Tuning a minibinder against a Trichoderma AA1-like domain

The binder covers a face of beta strands and the loops around it on an AA1-like domain-containing protein from Trichoderma. This surface mixes aromatic rings and prolines with polar and charged side chains.

Target sequence: MHFSAIIAAALTGLAVASPAHHFHDNQTAQIAYTYSNGTYTKPINVKVNSGTQKLPSTGIVTDVFVAPPFDGRHYVLTSCSFQAPTNKSLGAVSVRKPTTVPVHPPAAVGYVTCKSN

Starting minibinder, 78 residues: MDAFDILLEVLAEDPNEKDAKIEIKLEVLENYVKKRSKEEQKEQYDRTVEYIKEAKDKRIRENLESAKMRVLRIIEND

Co-folded model of the target and the binder:
């Protein structure tokens, strides 16, 4: 499988200063669940570096999709830890790009804490 | 490589990926594109067409076609 679609000569934009800082989404990750019954959530905004946040906990999650914040056009390395509604740790992931992370074994998810630099 | 190219690559990684996971990725892609200028959105549309031309797998092509249509709807909706 070859996805070498990137042309190395695409240096457009170097002469353009960051004109408007109309948004830096470097503080917001997006998280979505896939449930065991095949349904899914829409992406949920999660603030990074803001402590633990409560997430919907209405089903058994098989996968979590984590899209880290981006600064301009680039994703920011982000670590997210997850807890069950009972506060039991479900583990943590570090992602540099939108990533699907399996939940083993499938479990309800209640809380998330994400940090980025 | 910018975030849009990465999102297209993520959509093109697994030809057997479940529909729910594809829909999540398309929603995230849509959220990214909505925050770009119209000029960037048009470039992103063209970029998606390039990925479709390179795709050999029918299911990957269909997923990328879905991304293309989401970008087009954003361009058309102002």
């Amino acid at each position: 499988m070859h996805f070498s679609a990137i042309i190395a000569a695409a240096l457009t934009g170097l002469a353009v200063a960051s004109p408007a800082h109309h948004f830096h989404d470097n503080q917001t990750a997006q998280i979505a669940y896939t449930y065991s019954n095949g349904t899914y959530t829409k992406p949920i905004n999660v603030k990074v570096n803001s402590g633990t946040q409560k997430l919907p906990s209405t089903g058994i999650v098989t996968d979590v999709f984590v899209a880290p914040p981006f600064d301009g056009r680039h994703y920011v390395l982000t670590s997210c830890s997850f807890q069950a509604p009972t506060n039991k740790s479900l583990g943590a992931v570090s992602v540099r790009k939108p990533t699907t992370v399996p939940v083993h074994p499938p479990a309800a998810v209640g809380y998330v804490t994400c940090k980025s630099n | 490589m910018d975030a849009f190219d990465i999102l297209l690559e993520v959509l093109a990684e697994d030809p057997n990926e479940k529909d729910a996971k594809i829909e999540i990725k398309l929603e995230v892609l849509e959220n990214y594109v909505k925050k770009r200028s119209k000029e960037e959105q048009k470039e992103q549309y063209d970029r998606t067409v390039e990925y479709i031309k390179e795709a050999k797998d029918k299911r990957i092509r269909e997923n990328l076609e879905s991304a293309k249509m989401r970008v087009l709807r954003i361009i058309e909706n102002d």

All structures and outcomes here come from computation rather than measurement.

At the start, binder helix 2 runs across target Tyr40, Ala32, Phe65, Pro43 and Gln30, while helix 1 meets target Arg73, Tyr75, Lys97 and Pro98. Helix 3 adds a salt bridge to target Arg73. Each variant is made from, and compared with, the current lead, meaning the best design so far.

R36F replaces binder Arg36, a loop residue that grazes target Phe23, Phe70 and Gly72. Taken on its own, it appears binding-neutral in the prediction, so the starting design stays. The binder shifts, and the new ring only brushes target Phe70, perhaps burying too little surface to matter.

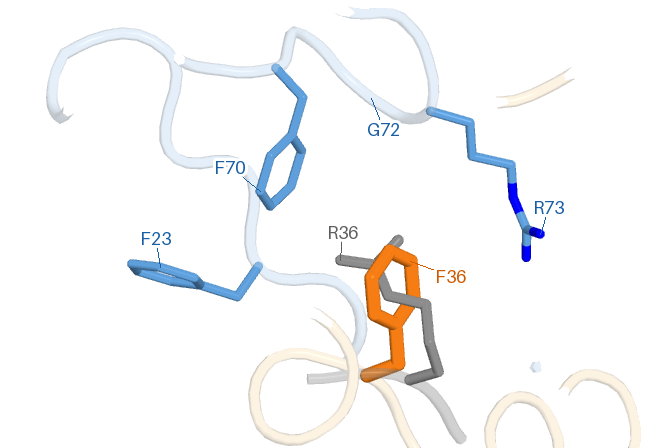
R36F near target Phe23, Phe70, Gly72 and Arg73, with the old side chain gray, the new one orange and target residues blue. In every panel, a dashed line is a polar contact in that particular model; some don't hold up in repeat predictions, and the text doesn't count them.

E17L changes a binder loop glutamate in faint contact with target Thr100. Predicted affinity falls sharply, and the mutation is dropped. Leu17 finds no lasting partner, and binder Lys21 stops packing on target Thr100. These small changes do not readily explain so large a loss.

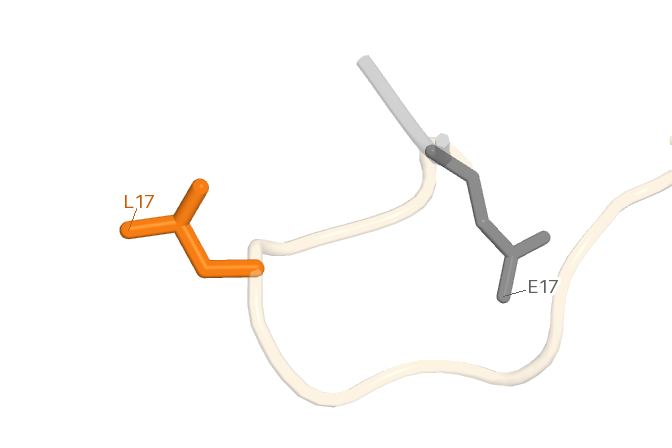
E17L, with the old binder laid onto the new pose.

E13F/K21S/R36P alters three binder sites. Glu13 in helix 1 pairs with target Lys97, Lys21 in helix 2 pairs with target Asp63 and rests on Thr100, and Arg36 makes its light loop contacts. As a variant of the current lead, this is a far weaker predicted binder and is set aside. No reliable binding pose emerges. Removing salt bridges or stiffening the loop with proline could be responsible, but the effects cannot be separated.

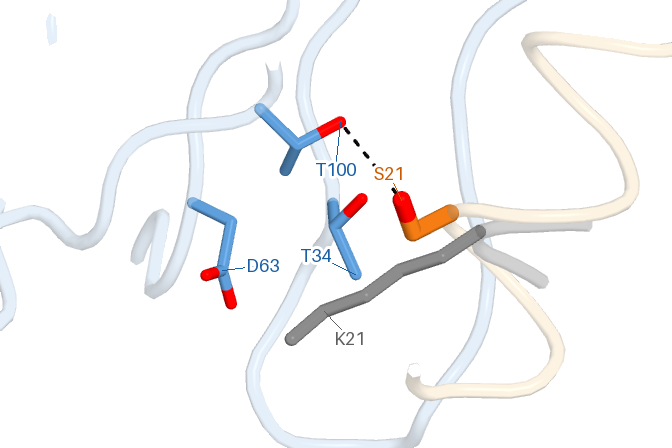
K21S with target Thr34, Asp63 and Thr100.

E27R reverses a charge in binder helix 2, where Glu27 forms a salt bridge with target Lys42 and lies against Pro43. The variant is predicted to bind far more weakly than the current lead, which stays. The binder can no longer be placed with confidence, probably because attraction to target Lys42 becomes repulsion.

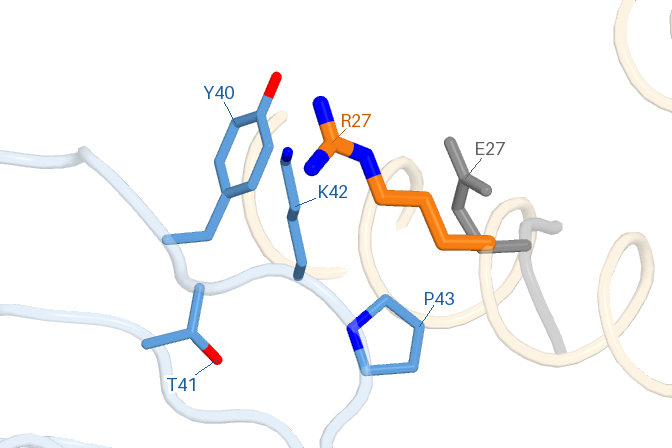
E27R with target Tyr40, Thr41, Lys42 and Pro43.

F4L/K18P/K53R changes binder residues in helix 1, a loop and helix 3, none in steady contact with the target. The prediction is that this leaves the binder holding more tightly, and it becomes the current lead. Leu4 skims target Tyr75, while Pro18 and Arg53 stay off the interface. The pose moves: binder Ala3 gains packing on target Phe70 and a backbone hydrogen bond to Tyr75, as binder Asp2, Ala3 and Glu40 lose interactions with target Arg73. The benefit seems indirect, and no single mutation can claim it.

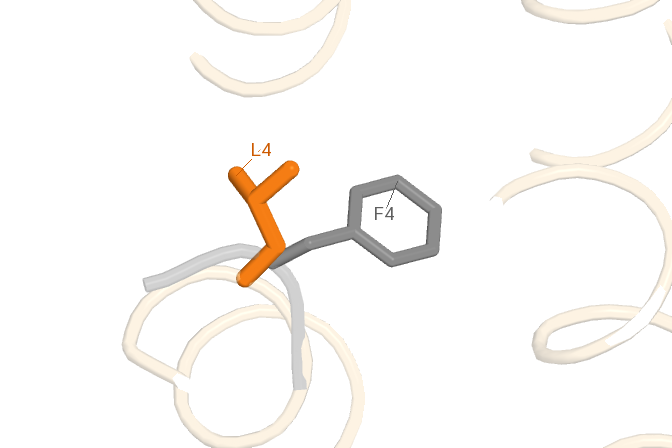
F4L, with the old binder laid onto the new pose.

Q41R adds a positive charge in binder helix 3, at a glutamine with no stable target partner. By itself it appears to disfavor binding in the model and is not kept. Arg41 also stays off the target. Binder Asp2 and Ala3 form polar bonds with target Arg73, while binder Glu13 loses its bridge to target Lys97. This mixed exchange gives no clear explanation.

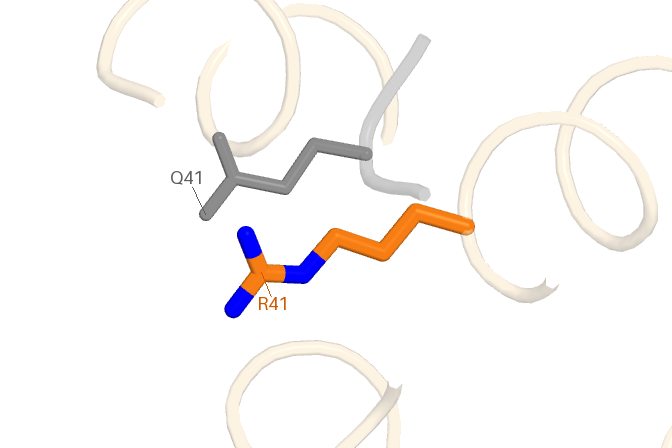
Q41R on the binder.

D2Y/A3I/V28Y enlarges three binder side chains. Asp2 lightly meets target Gly72 and Arg73, Ala3 sits against target Phe70 and Tyr75, and Val28 in helix 2 nestles among target Gln30, Pro43 and Phe65. Computed affinity drops steeply, and the lead is unchanged. There is no trustworthy pose to inspect. Crowding at positions 3 and 28 is plausible, since small residues already reach the target there.

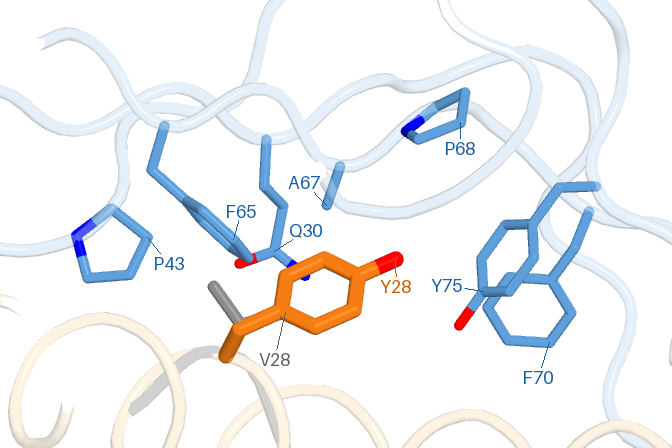
V28Y laid onto the earlier design's pose, with target residues including Gln30, Pro43, Phe65 and Phe70.

E9Q/I24Y/V28I changes binder Glu9, off the interface in helix 1, along with Val28 and its helix neighbor Ile24, which contacts target Ala32, Tyr40 and Phe65. Relative to the current lead, it is a much weaker binder in the model and is discarded. Again no dependable pose is found. The hydrophobic patch around target Phe65 may have little room for extra bulk, although neither helix 2 mutation is tested alone.

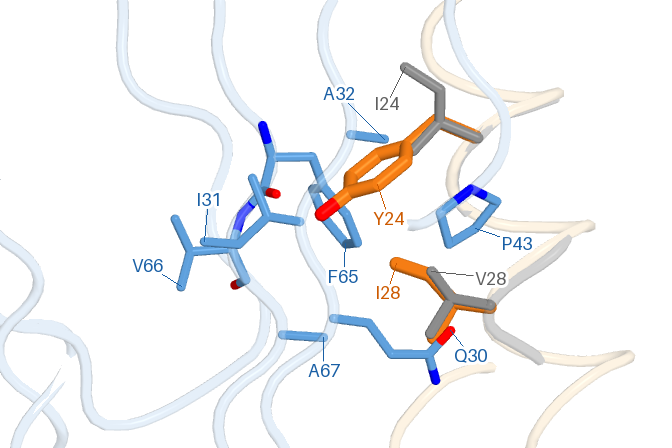
I24Y/V28I laid onto the earlier design's pose, with target residues including Gln30, Ala32, Pro43 and Phe65.

R36F now returns in a background where binder Arg36 leans on target Phe23. This variant is a stronger predicted binder than the current lead and replaces it. Phe36 packs against target Phe70 in a shifted pose. Binder Asp2 gains a salt bridge and Ala3 a backbone hydrogen bond with target Arg73, though contacts with target Lys97, Pro98 and Thr100 are lost. The same mutation was neutral before, so the intervening changes probably let the two aromatic rings meet more fully.

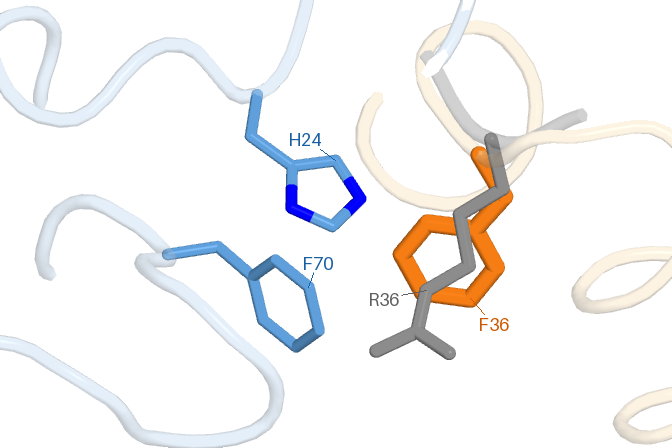
R36F with target His24 and Phe70, the old binder laid onto the new pose.

I6E/E40D/Q41R changes binder Ile6, which lies on target Tyr75 and Lys97 from helix 1, binder Glu40, which hydrogen-bonds to target His24, and the noncontacting Gln41. The set is expected to leave the binder holding less tightly, and it is not carried forward. Glu6 keeps the same partners and Asp40 pairs with target Arg73, but the pose moves and binder Ala3 loses its packing on target Phe70 and His74 and its bond to Tyr75. Q41R, unfavorable alone earlier, may contribute.

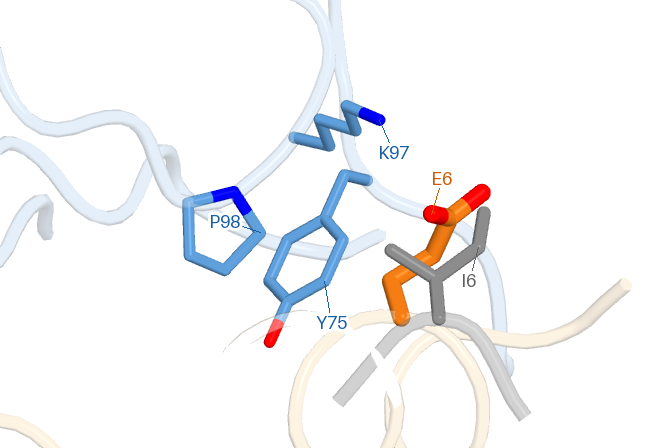
I6E with target Tyr75, Lys97 and Pro98.

E23D/K35Y/F36Y affects binder Glu23, which rests on target Tyr40, binder Lys35, which pairs with target Asp25 from the end of helix 2, and binder Phe36, which meets target Phe70. Taken together, the mutations appear to disfavor predicted binding strongly, and the lead stands. Asp23 hydrogen-bonds to target Tyr40, and both tyrosines reach target His24. However, the salt bridge to target Asp25 disappears, as do the bonds from binder Asp2 and Ala3 to target Arg73. The new contacts seemingly fail to repay those losses.

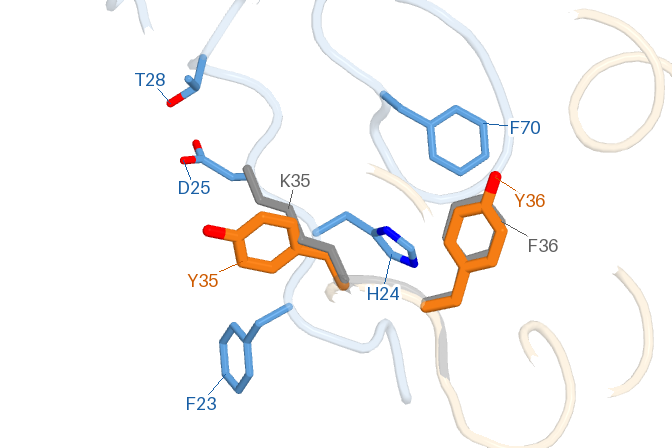
K35Y/F36Y with target Phe23, His24, Asp25, Thr28 and Phe70.

A3K/V10I/I24R replaces three nonpolar binder residues. Ala3 is tucked against target Phe70, Arg73, His74 and Tyr75, Val10 touches target Phe65, and Ile24 sits among target Ala32, Tyr40 and Phe65. Modelled affinity is far lower, and the variant is dropped. Its placement on the target is uncertain. Long, charged side chains probably suit the close packing at positions 3 and 24 poorly, as burying a charge means stripping away its water.

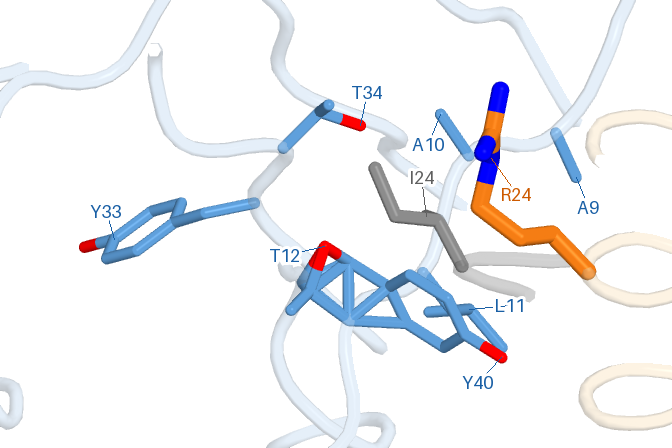
I24R with target residues including Tyr33, Thr34 and Tyr40.

K21H exchanges the binder lysine that pairs with target Asp63 for a shorter, mostly neutral ring. As a variant of the current lead, it is predicted to be a far weaker binder and is not adopted. His21 contacts target Thr34, Asp63 and Thr100 without a salt bridge. The binder also shifts, breaking the bonds from its Asp2 and Ala3 to target Arg73. In this background, the cost may come from losing both attachments together.

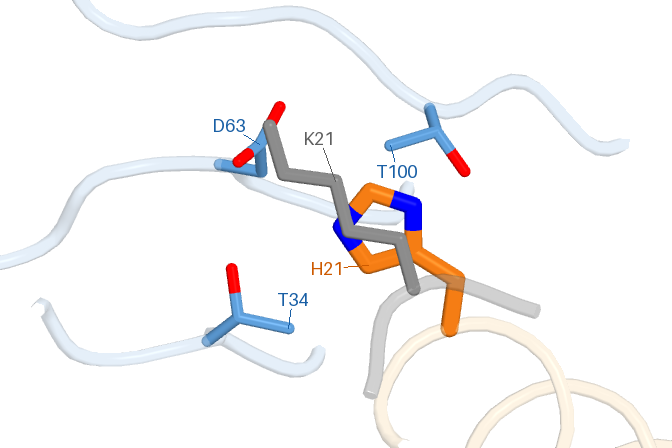
K21H with target Thr34, Asp63 and Thr100.

E23K/E27Q/E43D changes three binder glutamates: Glu23 lies on target Tyr40, Glu27 pairs with target Lys42, and Glu43 in helix 3 pairs with target Arg73. The variant is computed to bind much more weakly than the current lead, which is retained. Lys23 and Gln27 preserve the packing on target Tyr40 and Pro43, but both salt bridges vanish. Together with E27R, this suggests that position 27 needs its negative charge, though the other mutations may share the blame.

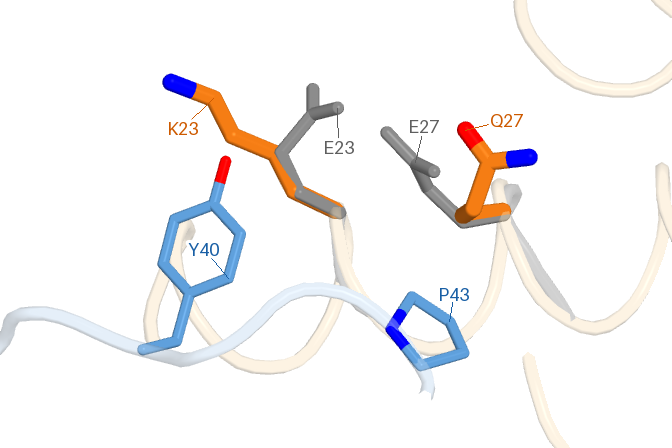
E23K/E27Q with target Tyr40 and Pro43, the old binder laid onto the new pose.

I6E/K21H/E40D recombines earlier mutations, at binder residues that contact target Tyr75 and Lys97, Asp63, and His24, respectively. By prediction it leaves the binder gripping more tightly, and it becomes the current lead. Glu6 lies along target Tyr75 and Lys97, His21 meets target Thr34 and Asp63, and Asp40 takes over from binder Glu43 in pairing with target Arg73. Unlike with K21H alone, binder Asp2 and Ala3 keep their bonds to that arginine. I6E/E40D may therefore steady a pose that accommodates histidine. Mutations need not add up: each of these appeared earlier in a variant predicted to be weaker.

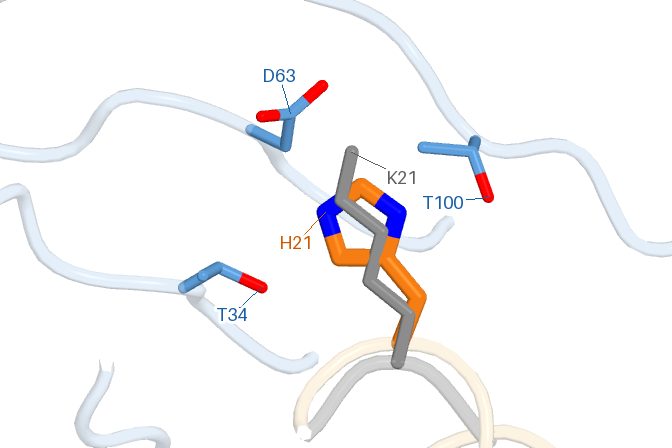
K21H with target Thr34, Asp63 and Thr100.

N31H replaces the asparagine in binder helix 2 that both hydrogen-bonds to and lies against target Gln30. On its own it appears to disfavor binding heavily in the model, so Asn31 stays. His31 keeps those interactions and adds a hydrogen bond to target Asn45, yet binder Val28 parts from target Gln30 and binder Tyr32 from target Pro98. The larger ring may disturb neighboring packing by more than its extra bond is worth.

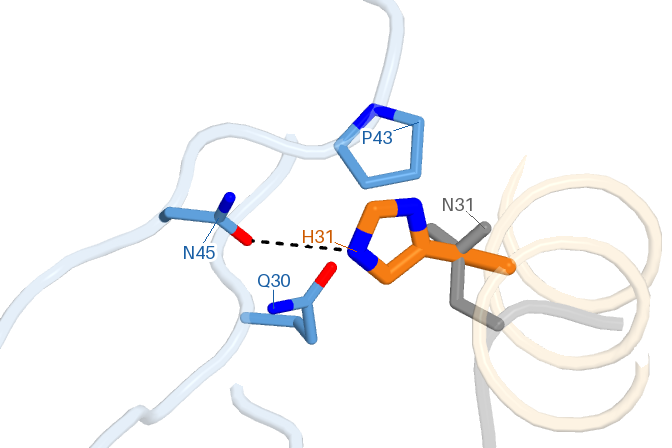
N31H with target Gln30, Pro43 and Asn45.

A20Q/N31S/R47Y changes binder Ala20, which touches target Tyr40 from helix 2, binder Asn31, the partner of target Gln30, and binder Arg47, whose positive charge in helix 3 sits near target Arg73. Predicted affinity is sharply down, and the lead holds. Gln20 reaches target Thr34 as well as Tyr40, Ser31 hydrogen-bonds to target Gln30, and Tyr47 to target Arg73. Neither Ser31 nor binder Val28 packs against Gln30, however. The loss at Val28 echoes N31H and may matter, but this variant does not isolate a cause.

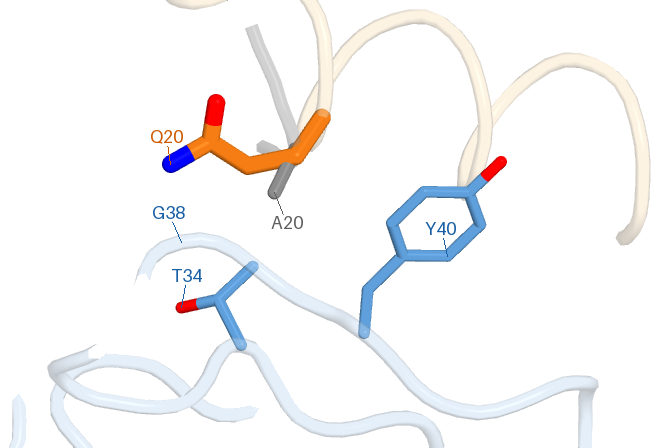
A20Q with target Thr34, Gly38 and Tyr40.

The best design overall carries F4L/I6E/K18P/K21H/R36F/E40D/K53R. Its interface is modelled with confidence, and its predicted binding is far better than that of the start.

Final sequence: MDALDELLEVLAEDPNEPDAHIEIKLEVLENYVKKFSKEDQKEQYDRTVEYIREAKDKRIRENLESAKMRVLRIIEND

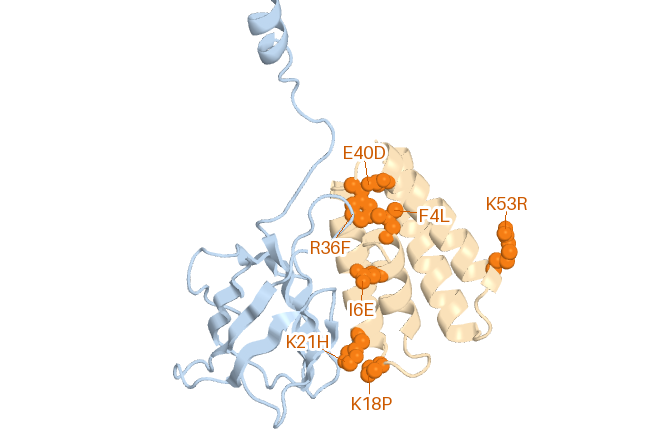
The final complex, with the target pale blue, the binder pale orange and side chains that differ from the start as orange spheres.

The predictions favor a binder whose helix 2 lays compact hydrophobic side chains, Ile24 and Val28, on the patch formed by target Ala32, Tyr40, Pro43 and Phe65. Around them they favor matched polar partners: a negative charge at binder position 27 for target Lys42, asparagine at 31 for target Gln30, and probably lysine at 35 for target Asp25.

Toward the target's loops, the favored arrangement has a small binder Ala3 hydrogen-bonding through its backbone to target Arg73 and Tyr75, acidic binder Asp2 and Asp40 pairing with that arginine, and aromatic binder Tyr32 and Phe36 against target Phe70. Some choices depend on context: Phe36 is favored only after F4L/K18P/K53R, and His21 only alongside I6E/E40D. The predictions argue against a positive charge at binder position 27, histidine at 31, leucine at 17 and arginine at 41. On the less direct evidence of combined mutations, they also argue against bulky or charged side chains at positions 3, 24 and 28.